# A Helical Minibinder Meets a RelE/ParE-Family Toxin

The surface to be covered here is chemically mixed. A helix offers two neighbouring acids and an exposed tyrosine, a loop offers greasy side chains and a proline, and a strand and a nearby loop add positive charge. A binder has to satisfy the charges without giving up nonpolar contact. The target is a bacterial toxin of the RelE/ParE family, whose members are normally held in check by partner antitoxins. No laboratory measurements stand behind what follows: structures and outcomes alike are computed.

Target sequence: MMDDQKRVTVAFYRTNLGREPVREWLKALDPADRKIVGDDLQTLEYGWPLGMPLCRAIRSHKGLWEVRSNLSSGRIARVLFCMVGGRMVLLHAFIKKTQKTPDHELNVAAKRMKGEKDD

Starting binder, 90 residues: MSRKEEIFKDIREIFLKFFKKQTPKGLKQVIKDVDKFLKKYPEVKPKKKKFDLYERLLDRMLKEKMPVTEEQMENIIKAPERIANKALSQ

Co-folded model of the target and the binder:
């Protein structure tokens, strides 16, 4: 049997209180948009590393990456993640129409990334 | 040629054809060729979702006018290629 395993596996960042912000964010999406984001994440699971238009490195924060999903409304969902030992750890997610990721969103993800890599 | 080598050769040919001529018509041909490929090699059918996801990505790249790079194409076909390459090395 030929087994083309996933190259990386999605994992959810967990806060000290046990919450998983990106999982909660995904659950709040309409089902169609949840499927769009889920399919984009799964594409990366199979094909990592991949680049634009799906994914890019965040130049200002080494180790931070962004998945970009074109939602049904025309909005762009952005999921920030880092790689830890073959795991795509999903750190933070938000919706924006603009190309530039706001500094606040990057700061949230960067703080969470530091906690994942220090452990 | 082993069964695994035939599978690798056939799937690689499908995506390399698209890589050389990245057009909507070329993507329609990839979709048709993958359907034929899955019929020819039923053992690959459980990986249909993987091909669907990559066809969707290629469509997005065409619509956003971002050419598929050689690295991206190789990553799309790399897992079947890696398995076939190990078999060929024996």
């Amino acid at each position: 049997m030929m087994d083309d395993q996933k190259r990386v596996t999605v994992a959810f960042y967990r806060t000290n209180l046990g919450r998983e912000p990106v999982r909660e964010w995904l659950k709040a999406l309409d089902p169609a948009d949840r499927k769009i984001v889920g399919d984009d994440l799964q594409t990366l699971e199979y094909g990592w590393p991949l680049g634009m238009p799906l994914c890019r490195a965040i130049r200002s924060h080494k180790g931070l990456w962004e998945v970009r999903s074109n939602l049904s409304s025309g909005r762009i969902a952005r999921v920030l993640f880092c790689m830890v030992g073959g795991r795509m750890v999903l750190l933070h997610a938000f919706i924006k129409k603009t190309q530039k990721t706001p500094d606040h969103e990057l700061n949230v993800a960067a703080k969470r990334m530091k906690g994942e890599k220090d452990d | 040629m082993s069964r695994k080598e035939e599978i690798f050769k056939d799937i690689r040919e499908i995506f390399l054809k698209f890589f050389k001529k990245q057009t909507p018509k070329g993507l329609k041909q990839v979709i048709k060729d993958v359907d034929k490929f899955l019929k020819k090699y039923p053992e690959v059918k459980p990986k249909k979702k993987k091909f669907d996801l990559y066809e969707r990505l290629l469509d997005r790249m065409l619509k956003e006018k971002m050419p598929v790079t050689e690295e991206q194409m190789e990553n799309i076909i790399k897992a079947p290629e890696r398995i076939a390459n190990k078999a060929l090395s024996q």

On the target, the acids are D39 and D40, the tyrosine is Y46, and the loop runs from P49 to L54. R68 and N70 lie on strands, and D3, Q5 and R7 sit in a loop at the edge.

The starting binder works mostly through its helix 3. K49 pairs with target D39, while R56 and R60 pair with D40. L53 and Y54 cover Y46, and M61, E64 and the loop residue M66 lie against P53. From helix 4, Q72 and N75 hydrogen-bond to the target's loop backbone.

## 1. Two arginines on helix 3

Under R56->K + R60->K + K78->R, the interface with the target is predicted to become much weaker. R56 and R60 both form salt bridges with D40, and R60 also hydrogen-bonds to the backbone of P53 and R68. K78, on helix 4, has no steady target contact. With the replacements, the model finds no placement it can trust. Lysine keeps the positive charge but has fewer hydrogen-bonding groups than arginine, which may be why it is a poor stand-in. The best design so far remains the starting one.

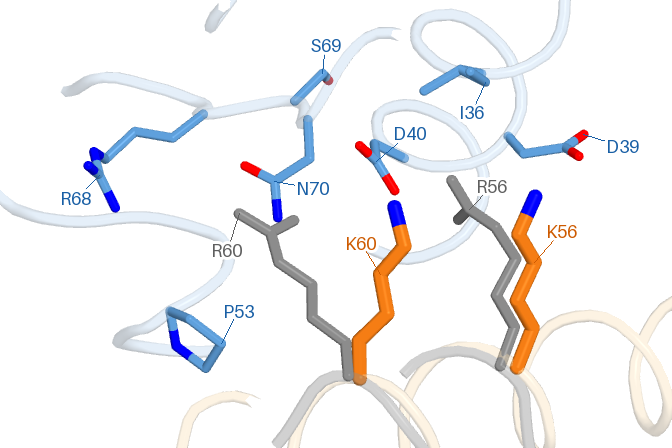
Close-up of R56->K and R60->K, with the variant laid onto the earlier design's pose: old side chains gray, new ones orange, and target residues, including D39, D40, P53 and R68, blue. The close-ups each come from a single predicted structure, whose polar contacts are dashed; the description keeps to bonds found in a majority of the models.

## 2. Helix 1 and two helix 3 contacts

The binder is changed by K4->Y + K50->G + E64->D. What follows for binding, by prediction, is severe impairment. K4 sits on helix 1, away from steady contact. On helix 3, K50 lies against Y46, and E64 touches P53 and hydrogen-bonds to N70. The candidate has no reliable modelled pose, so its new contacts cannot be read. Glycine has no side chain to cover Y46, and aspartate is shorter than glutamate; either could contribute. The starting design stays in place.

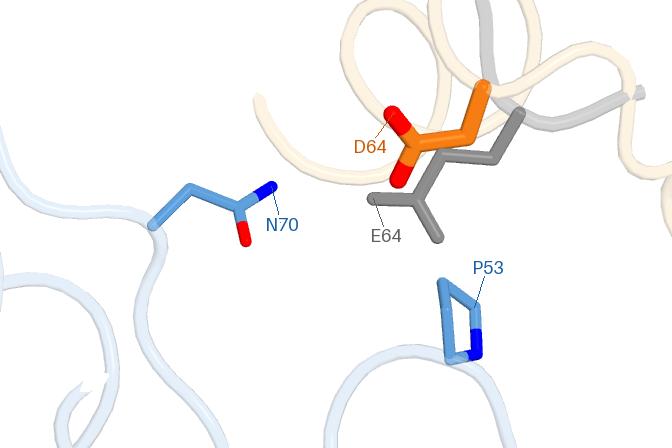
Close-up of E64->D, with target residues P53 and N70.

## 3. Positive charge facing the acids

Against the target, K49->H + R60->Y + A79->R makes for a much worse binder, as modelled. K49 pairs with D39 and R60 with D40, both from helix 3; A79, on helix 4, has no steady contact. No dependable pose emerges. A plausible reason is charge: tyrosine is neutral and histidine is mostly so at neutral pH, leaving the acids less well answered. The three replacements are not separated, and none is carried forward.

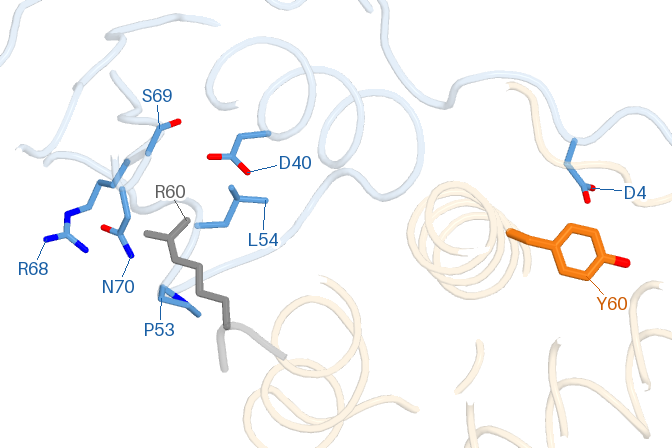
Close-up of R60->Y, with the variant laid onto the earlier design's pose and target residues including D40, P53, R68 and N70.

## 4. A leucine at the centre

Note: K47->R + L53->S + M66->V is expected to weaken the complex with the target. L53, on helix 3, packs against D39, Q42 and Y46; serine there only grazes D39 and T43. In the loops flanking helix 3, R47 gains a faint touch on Y46, and V66 still covers M52 and P53 as M66 does. The likeliest loss is at position 53, since serine is small and polar where leucine is bulky and nonpolar. The best design so far is unchanged.

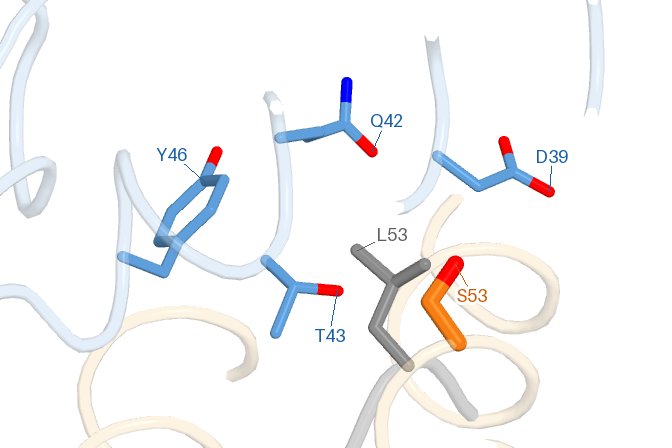
Close-up of L53->S, with target residues D39, Q42, T43 and Y46.

## 5. Tyrosine to histidine

As long as Y54->H + M66->L is included, the binder is predicted to underperform the best design so far by a wide margin. Y54, on helix 3, packs on T43 and Y46, and its side chain hydrogen-bonds to the backbone of G47. M66 covers M52 and P53. The model cannot settle the new complex. Histidine's ring is smaller and more polar than tyrosine's, which may suit this contact poorly, though M66->L could share the blame. Neither replacement is kept.

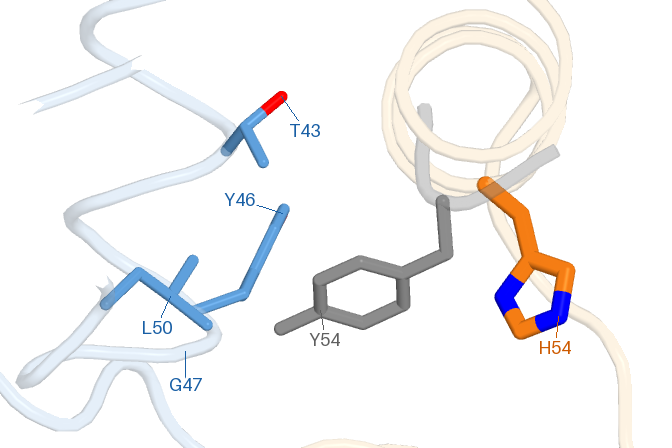
Close-up of Y54->H, with the variant laid onto the earlier design's pose and target residues T43, Y46, G47 and L50.

## 6. A proline enters helix 4

If we introduce L53->Y + R60->K + I83->P, what we see in the prediction is much looser binding. L53 and R60 hold the contacts already described on helix 3, while I83, on helix 4, has no steady target contact. The pose is too uncertain to trace what replaces them. Proline generally disrupts helices, so I83->P may do harm without touching the target, but the other two replacements are equally open to suspicion. The starting design still leads.

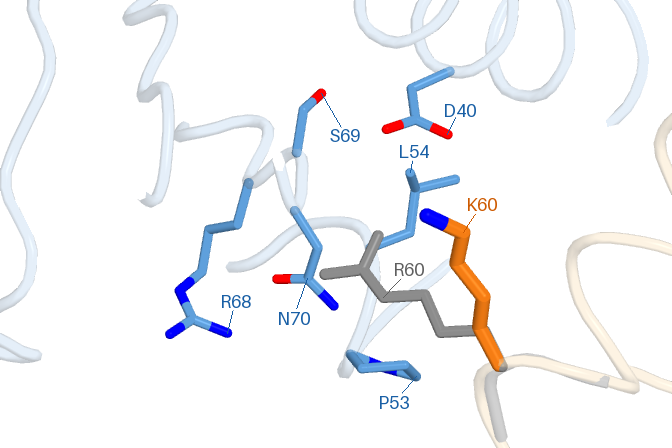
Close-up of R60->K, with the variant laid onto the earlier design's pose and target residues including D40, P53, R68 and N70.

## 7. Tyrosine at position 60 in new company

Under K47->Y + R60->Y + A79->N, the interface with the target is predicted to become much weaker. Neither K47, in the loop before helix 3, nor A79, on helix 4, makes steady contact beforehand. R60 does, with D40, P53 and R68. Again the model commits to no arrangement. The neutral tyrosine cannot replace the salt bridge to D40, a probable part of the loss. Nothing is carried forward.

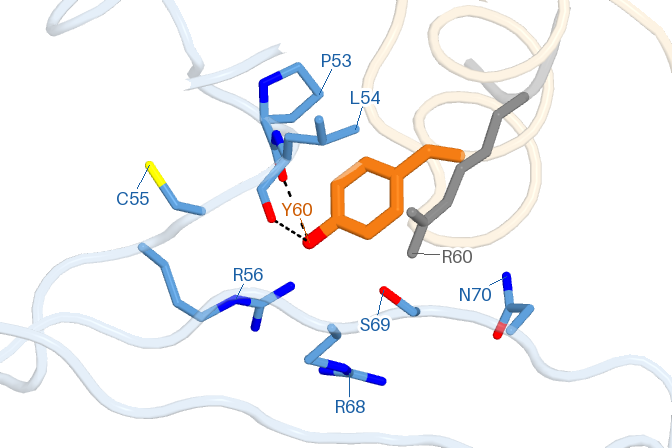
Close-up of R60->Y, with target residues including P53, L54, R68 and N70.

## 8. Arginine in, glutamate out

The binder is changed by L53->R + E64->G. What follows for binding, by prediction, is severe impairment. L53 covers D39, Q42 and Y46, and E64 reaches P53 and N70, all from helix 3. The variant's pose is not trustworthy. An arginine near D39 might look attractive on charge alone, yet the pair fares badly; glycine, with no side chain, cannot keep E64's contacts, which may account for some of it. The best design so far holds.

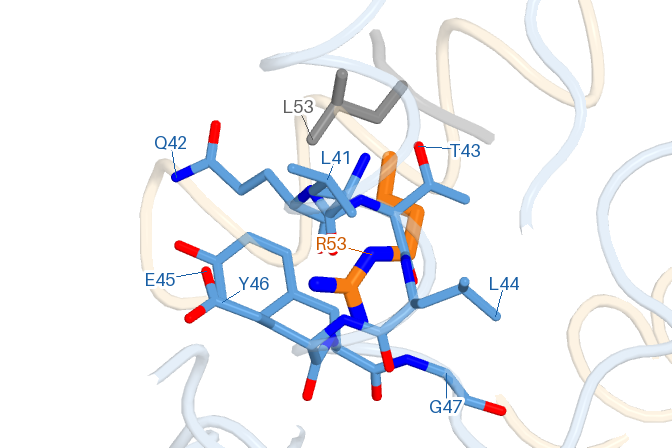
Close-up of L53->R, with the variant laid onto the earlier design's pose and target residues including Q42, T43 and Y46.

## 9. Polar side chains made greasy

Against the target, E64->F + Q72->I + A79->T makes for a much worse binder, as modelled. E64 hydrogen-bonds to N70 from helix 3, and Q72 hydrogen-bonds to the backbone of M52 from helix 4; A79 has no steady contact. The new complex has no clear modelled form. Phenylalanine and isoleucine side chains cannot hydrogen-bond, so two polar links are probably lost. The starting design remains the reference.

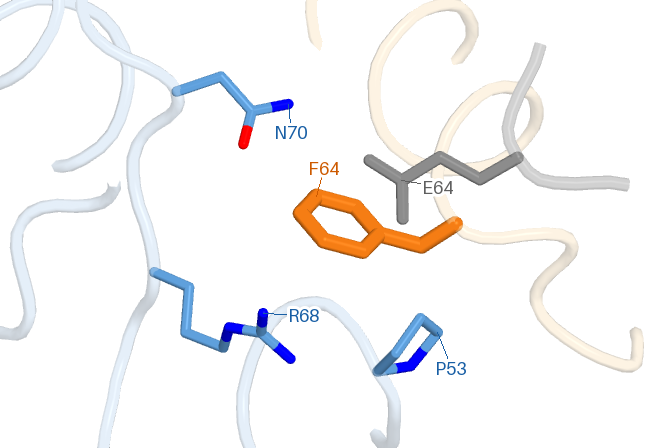
Close-up of E64->F, with target residues P53, R68 and N70.

## 10. Tyrosine to phenylalanine

Note: Y54->F + N85->S is expected to strengthen the complex with the target. F54 still packs on T43 and Y46 and now on G47 too, although the hydrogen bond to G47's backbone is gone. Position 85, on helix 4, has no steady contact before or after. Elsewhere, I76 comes to rest on L50. Perhaps the aromatic ring matters more here than the hydroxyl, but the two replacements arrive together. Both are carried forward in the new best design so far.

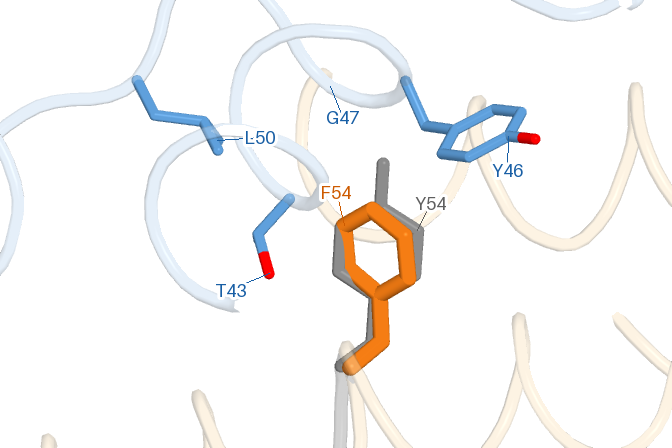
Close-up of Y54->F, with target residues T43, Y46, G47 and L50.

## 11. Two new acids

As long as M66->E + R82->E + A87->L is included, the binder is predicted to underperform the best design so far by a wide margin. M66 covers M52 and P53. R82, on helix 4, lies close to R7 despite the like charge, and its side chain hydrogen-bonds to the backbone of Y46. A87 makes no steady contact. No confident arrangement is found. Glutamate at 66 would put charge against a nonpolar patch, a possible cause. The design with F54 and S85 stays.

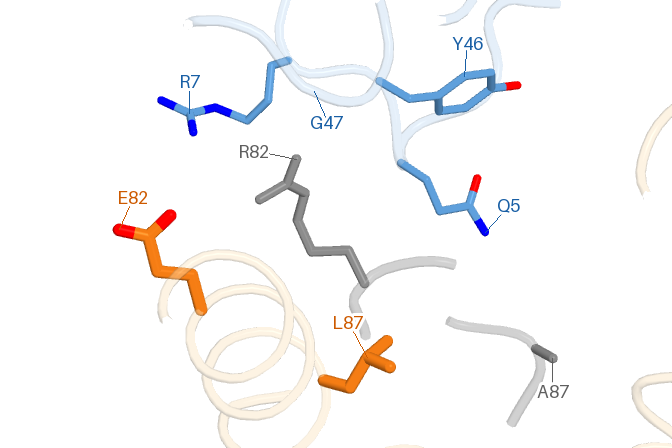
Close-up of R82->E and A87->L, with the variant laid onto the earlier design's pose and target residues Q5, R7, Y46 and G47.

## 12. A ring against the proline

If we introduce Y41->H + M61->F + A79->G, what we see in the prediction is tighter binding. Position 41, in a loop, touches nothing steadily in either version. On helix 3, F61 packs on P53 as M61 did. On helix 4, G79 only brushes Y46, which A79 had covered, while R82 now packs there. K50's hydrogen bond to Y46 and I76's contact with L50 disappear. Phenylalanine's broad nonpolar ring may suit P53, but the contacts do not settle the credit. All three replacements join the best design so far.

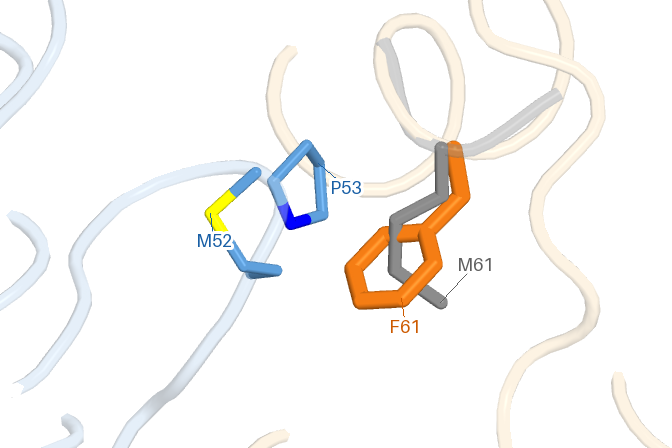
Close-up of M61->F, with target residues M52 and P53.

## 13. The far end of helix 4

Under P42->K + K86->L + S89->N, the interface with the target is predicted to become much weaker. P42, in a loop, has no steady contact, nor does its replacement. K86 forms a salt bridge with D3, packs on Q5 and hydrogen-bonds to it through its own backbone; L86 does none of this. S89's faint touch on Q5 also vanishes, and the whole pose shifts. Leucine cannot pair with an acid, a likely contributor. The previous best design so far is retained.

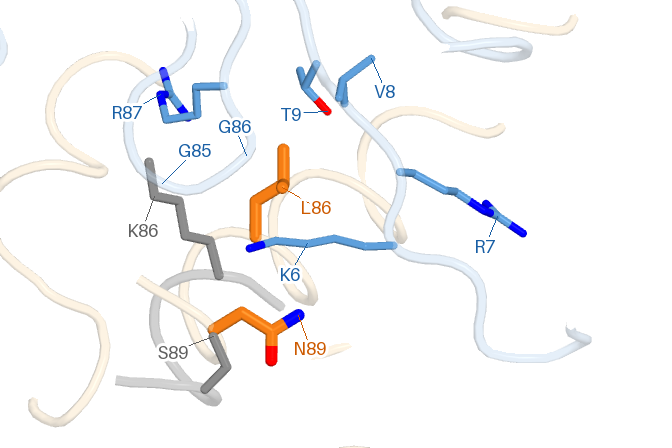
Close-up of K86->L and S89->N, with the old binder laid onto the new pose and target residues including K6, R7, V8 and R87.

## 14. Moving the aromatic

The binder is changed by L57->F + F61->A + M66->Q. What follows for binding, by prediction, is impairment. On helix 3, F57 gains reach, covering L50 and P53 as well as L54, but A61 hardly meets P53. Q66 still covers M52 and P53. The pose shifts, F54 leaves T43, and R82 loses both its packing on Y46 and its hydrogen bond to that residue's backbone. Alanine is far smaller than phenylalanine, so the gap at 61 may matter. None of these replacements is kept.

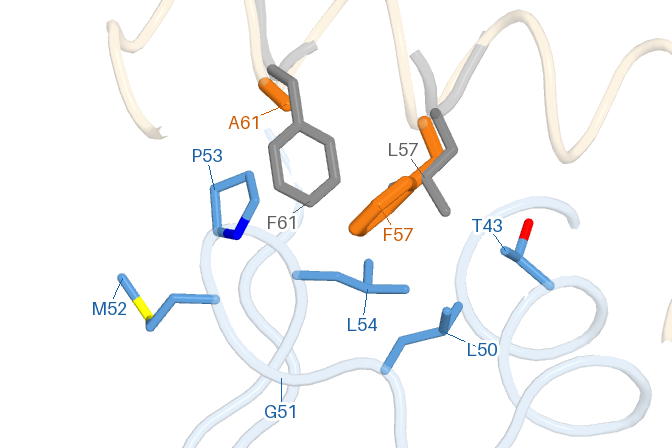
Close-up of L57->F and F61->A, with target residues including L50, M52, P53 and L54.

## 15. Three sites away from the core

Against the target, P24->K + P80->L + S89->N makes for a better binder, as modelled. P24, on helix 2, and P80, on helix 4, have no steady target contact, and neither do their replacements. N89 gives up S89's slight touch on Q5. Elsewhere, L53 gains packing on Y46 and Q72 a hydrogen bond to the backbone of L50, while R82 leaves Y46. Leucine fits a helix better than proline does, which might help indirectly; the contacts themselves do not explain the gain. All three are carried forward.

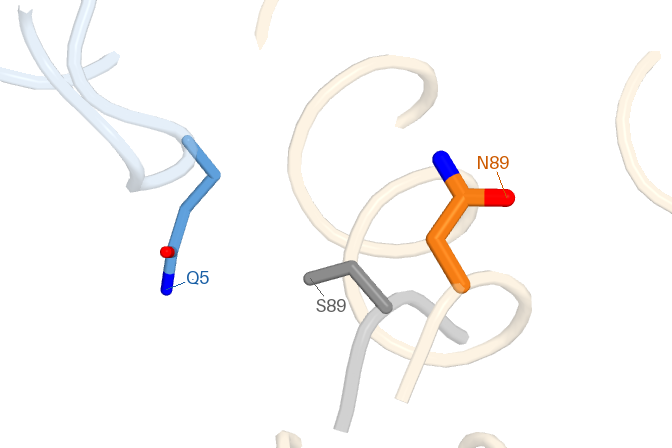
Close-up of S89->N, with target residue Q5.

## 16. Leucines on helix 4

Note: P42->K + S85->L + K86->L is expected to weaken the complex with the target greatly. P42 and S85 have no steady contact, whereas K86 pairs with D3 and packs on Q5. The model reaches no firm pose. Losing the positive charge that faces D3 is a reasonable suspect, though K86->L again comes with P42->K. The best design so far stands.

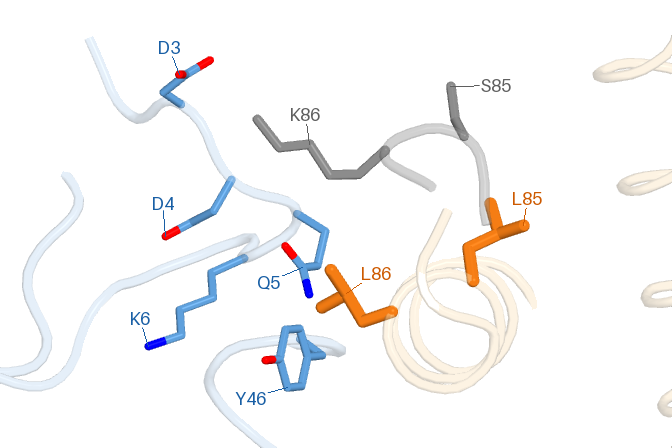
Close-up of S85->L and K86->L, with the variant laid onto the earlier design's pose and target residues including D3, Q5 and Y46.

## The overall best

The design that emerges from candidate 15 is the overall best, and is predicted to bind far better than the starting one. It carries P24->K, Y41->H, Y54->F, M61->F, A79->G, P80->L, N85->S and S89->N.

Final binder: MSRKEEIFKDIREIFLKFFKKQTKKGLKQVIKDVDKFLKKHPEVKPKKKKFDLFERLLDRFLKEKMPVTEEQMENIIKGLERIASKALNQ

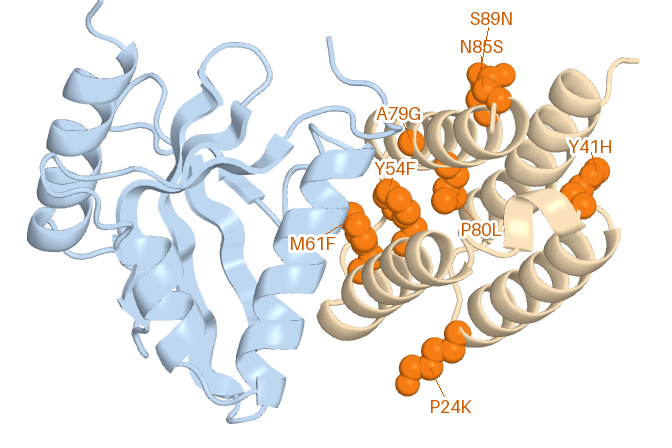
The whole final complex, with the target pale blue, the binder pale orange, and the side chains that differ from the start shown as orange spheres.

## What this target wants from a binder

The predictions favor a helix 3 that alternates charge with nonpolar bulk. Arginine at 60 answers D40 and reaches the backbone of P53 and R68; lysine and tyrosine each appear there twice, always in much weaker candidates. Arginine at 56, which pairs with D39 in the final model, also seems worth keeping, though its only test is shared with R60->K.

Between the charges, Y46 and P53 want cover. Leucine suits position 53: serine, tyrosine and arginine all come with losses. Position 54 favors a phenylalanine ring over histidine, and phenylalanine at 61 looks better than alanine. Glutamate at 64 should keep its length and polarity, since aspartate, glycine and phenylalanine all accompany large losses. Methionine at 66 is the safe choice, although valine and glutamine keep its contacts and may not be to blame for their candidates' losses.

On helix 4, the predictions favor a hydrogen-bonding glutamine at 72 and a lysine at 86 facing D3, with the caution that K86->L is only ever tried beside P42->K. Glycine at 79 belongs to an improved design, while arginine, asparagine and threonine there do not; none is tested alone. Asparagine at 89 appears in both a much weaker candidate and an improved one, so it seems tolerable.

What to avoid, then, is neutralising the positive charges that face D39, D40 and D3, shrinking the side chains over Y46 and P53, or trading the polar groups at 64 and 72 for greasy ones. Because every candidate combines replacements, these remain computed tendencies, best checked one position at a time.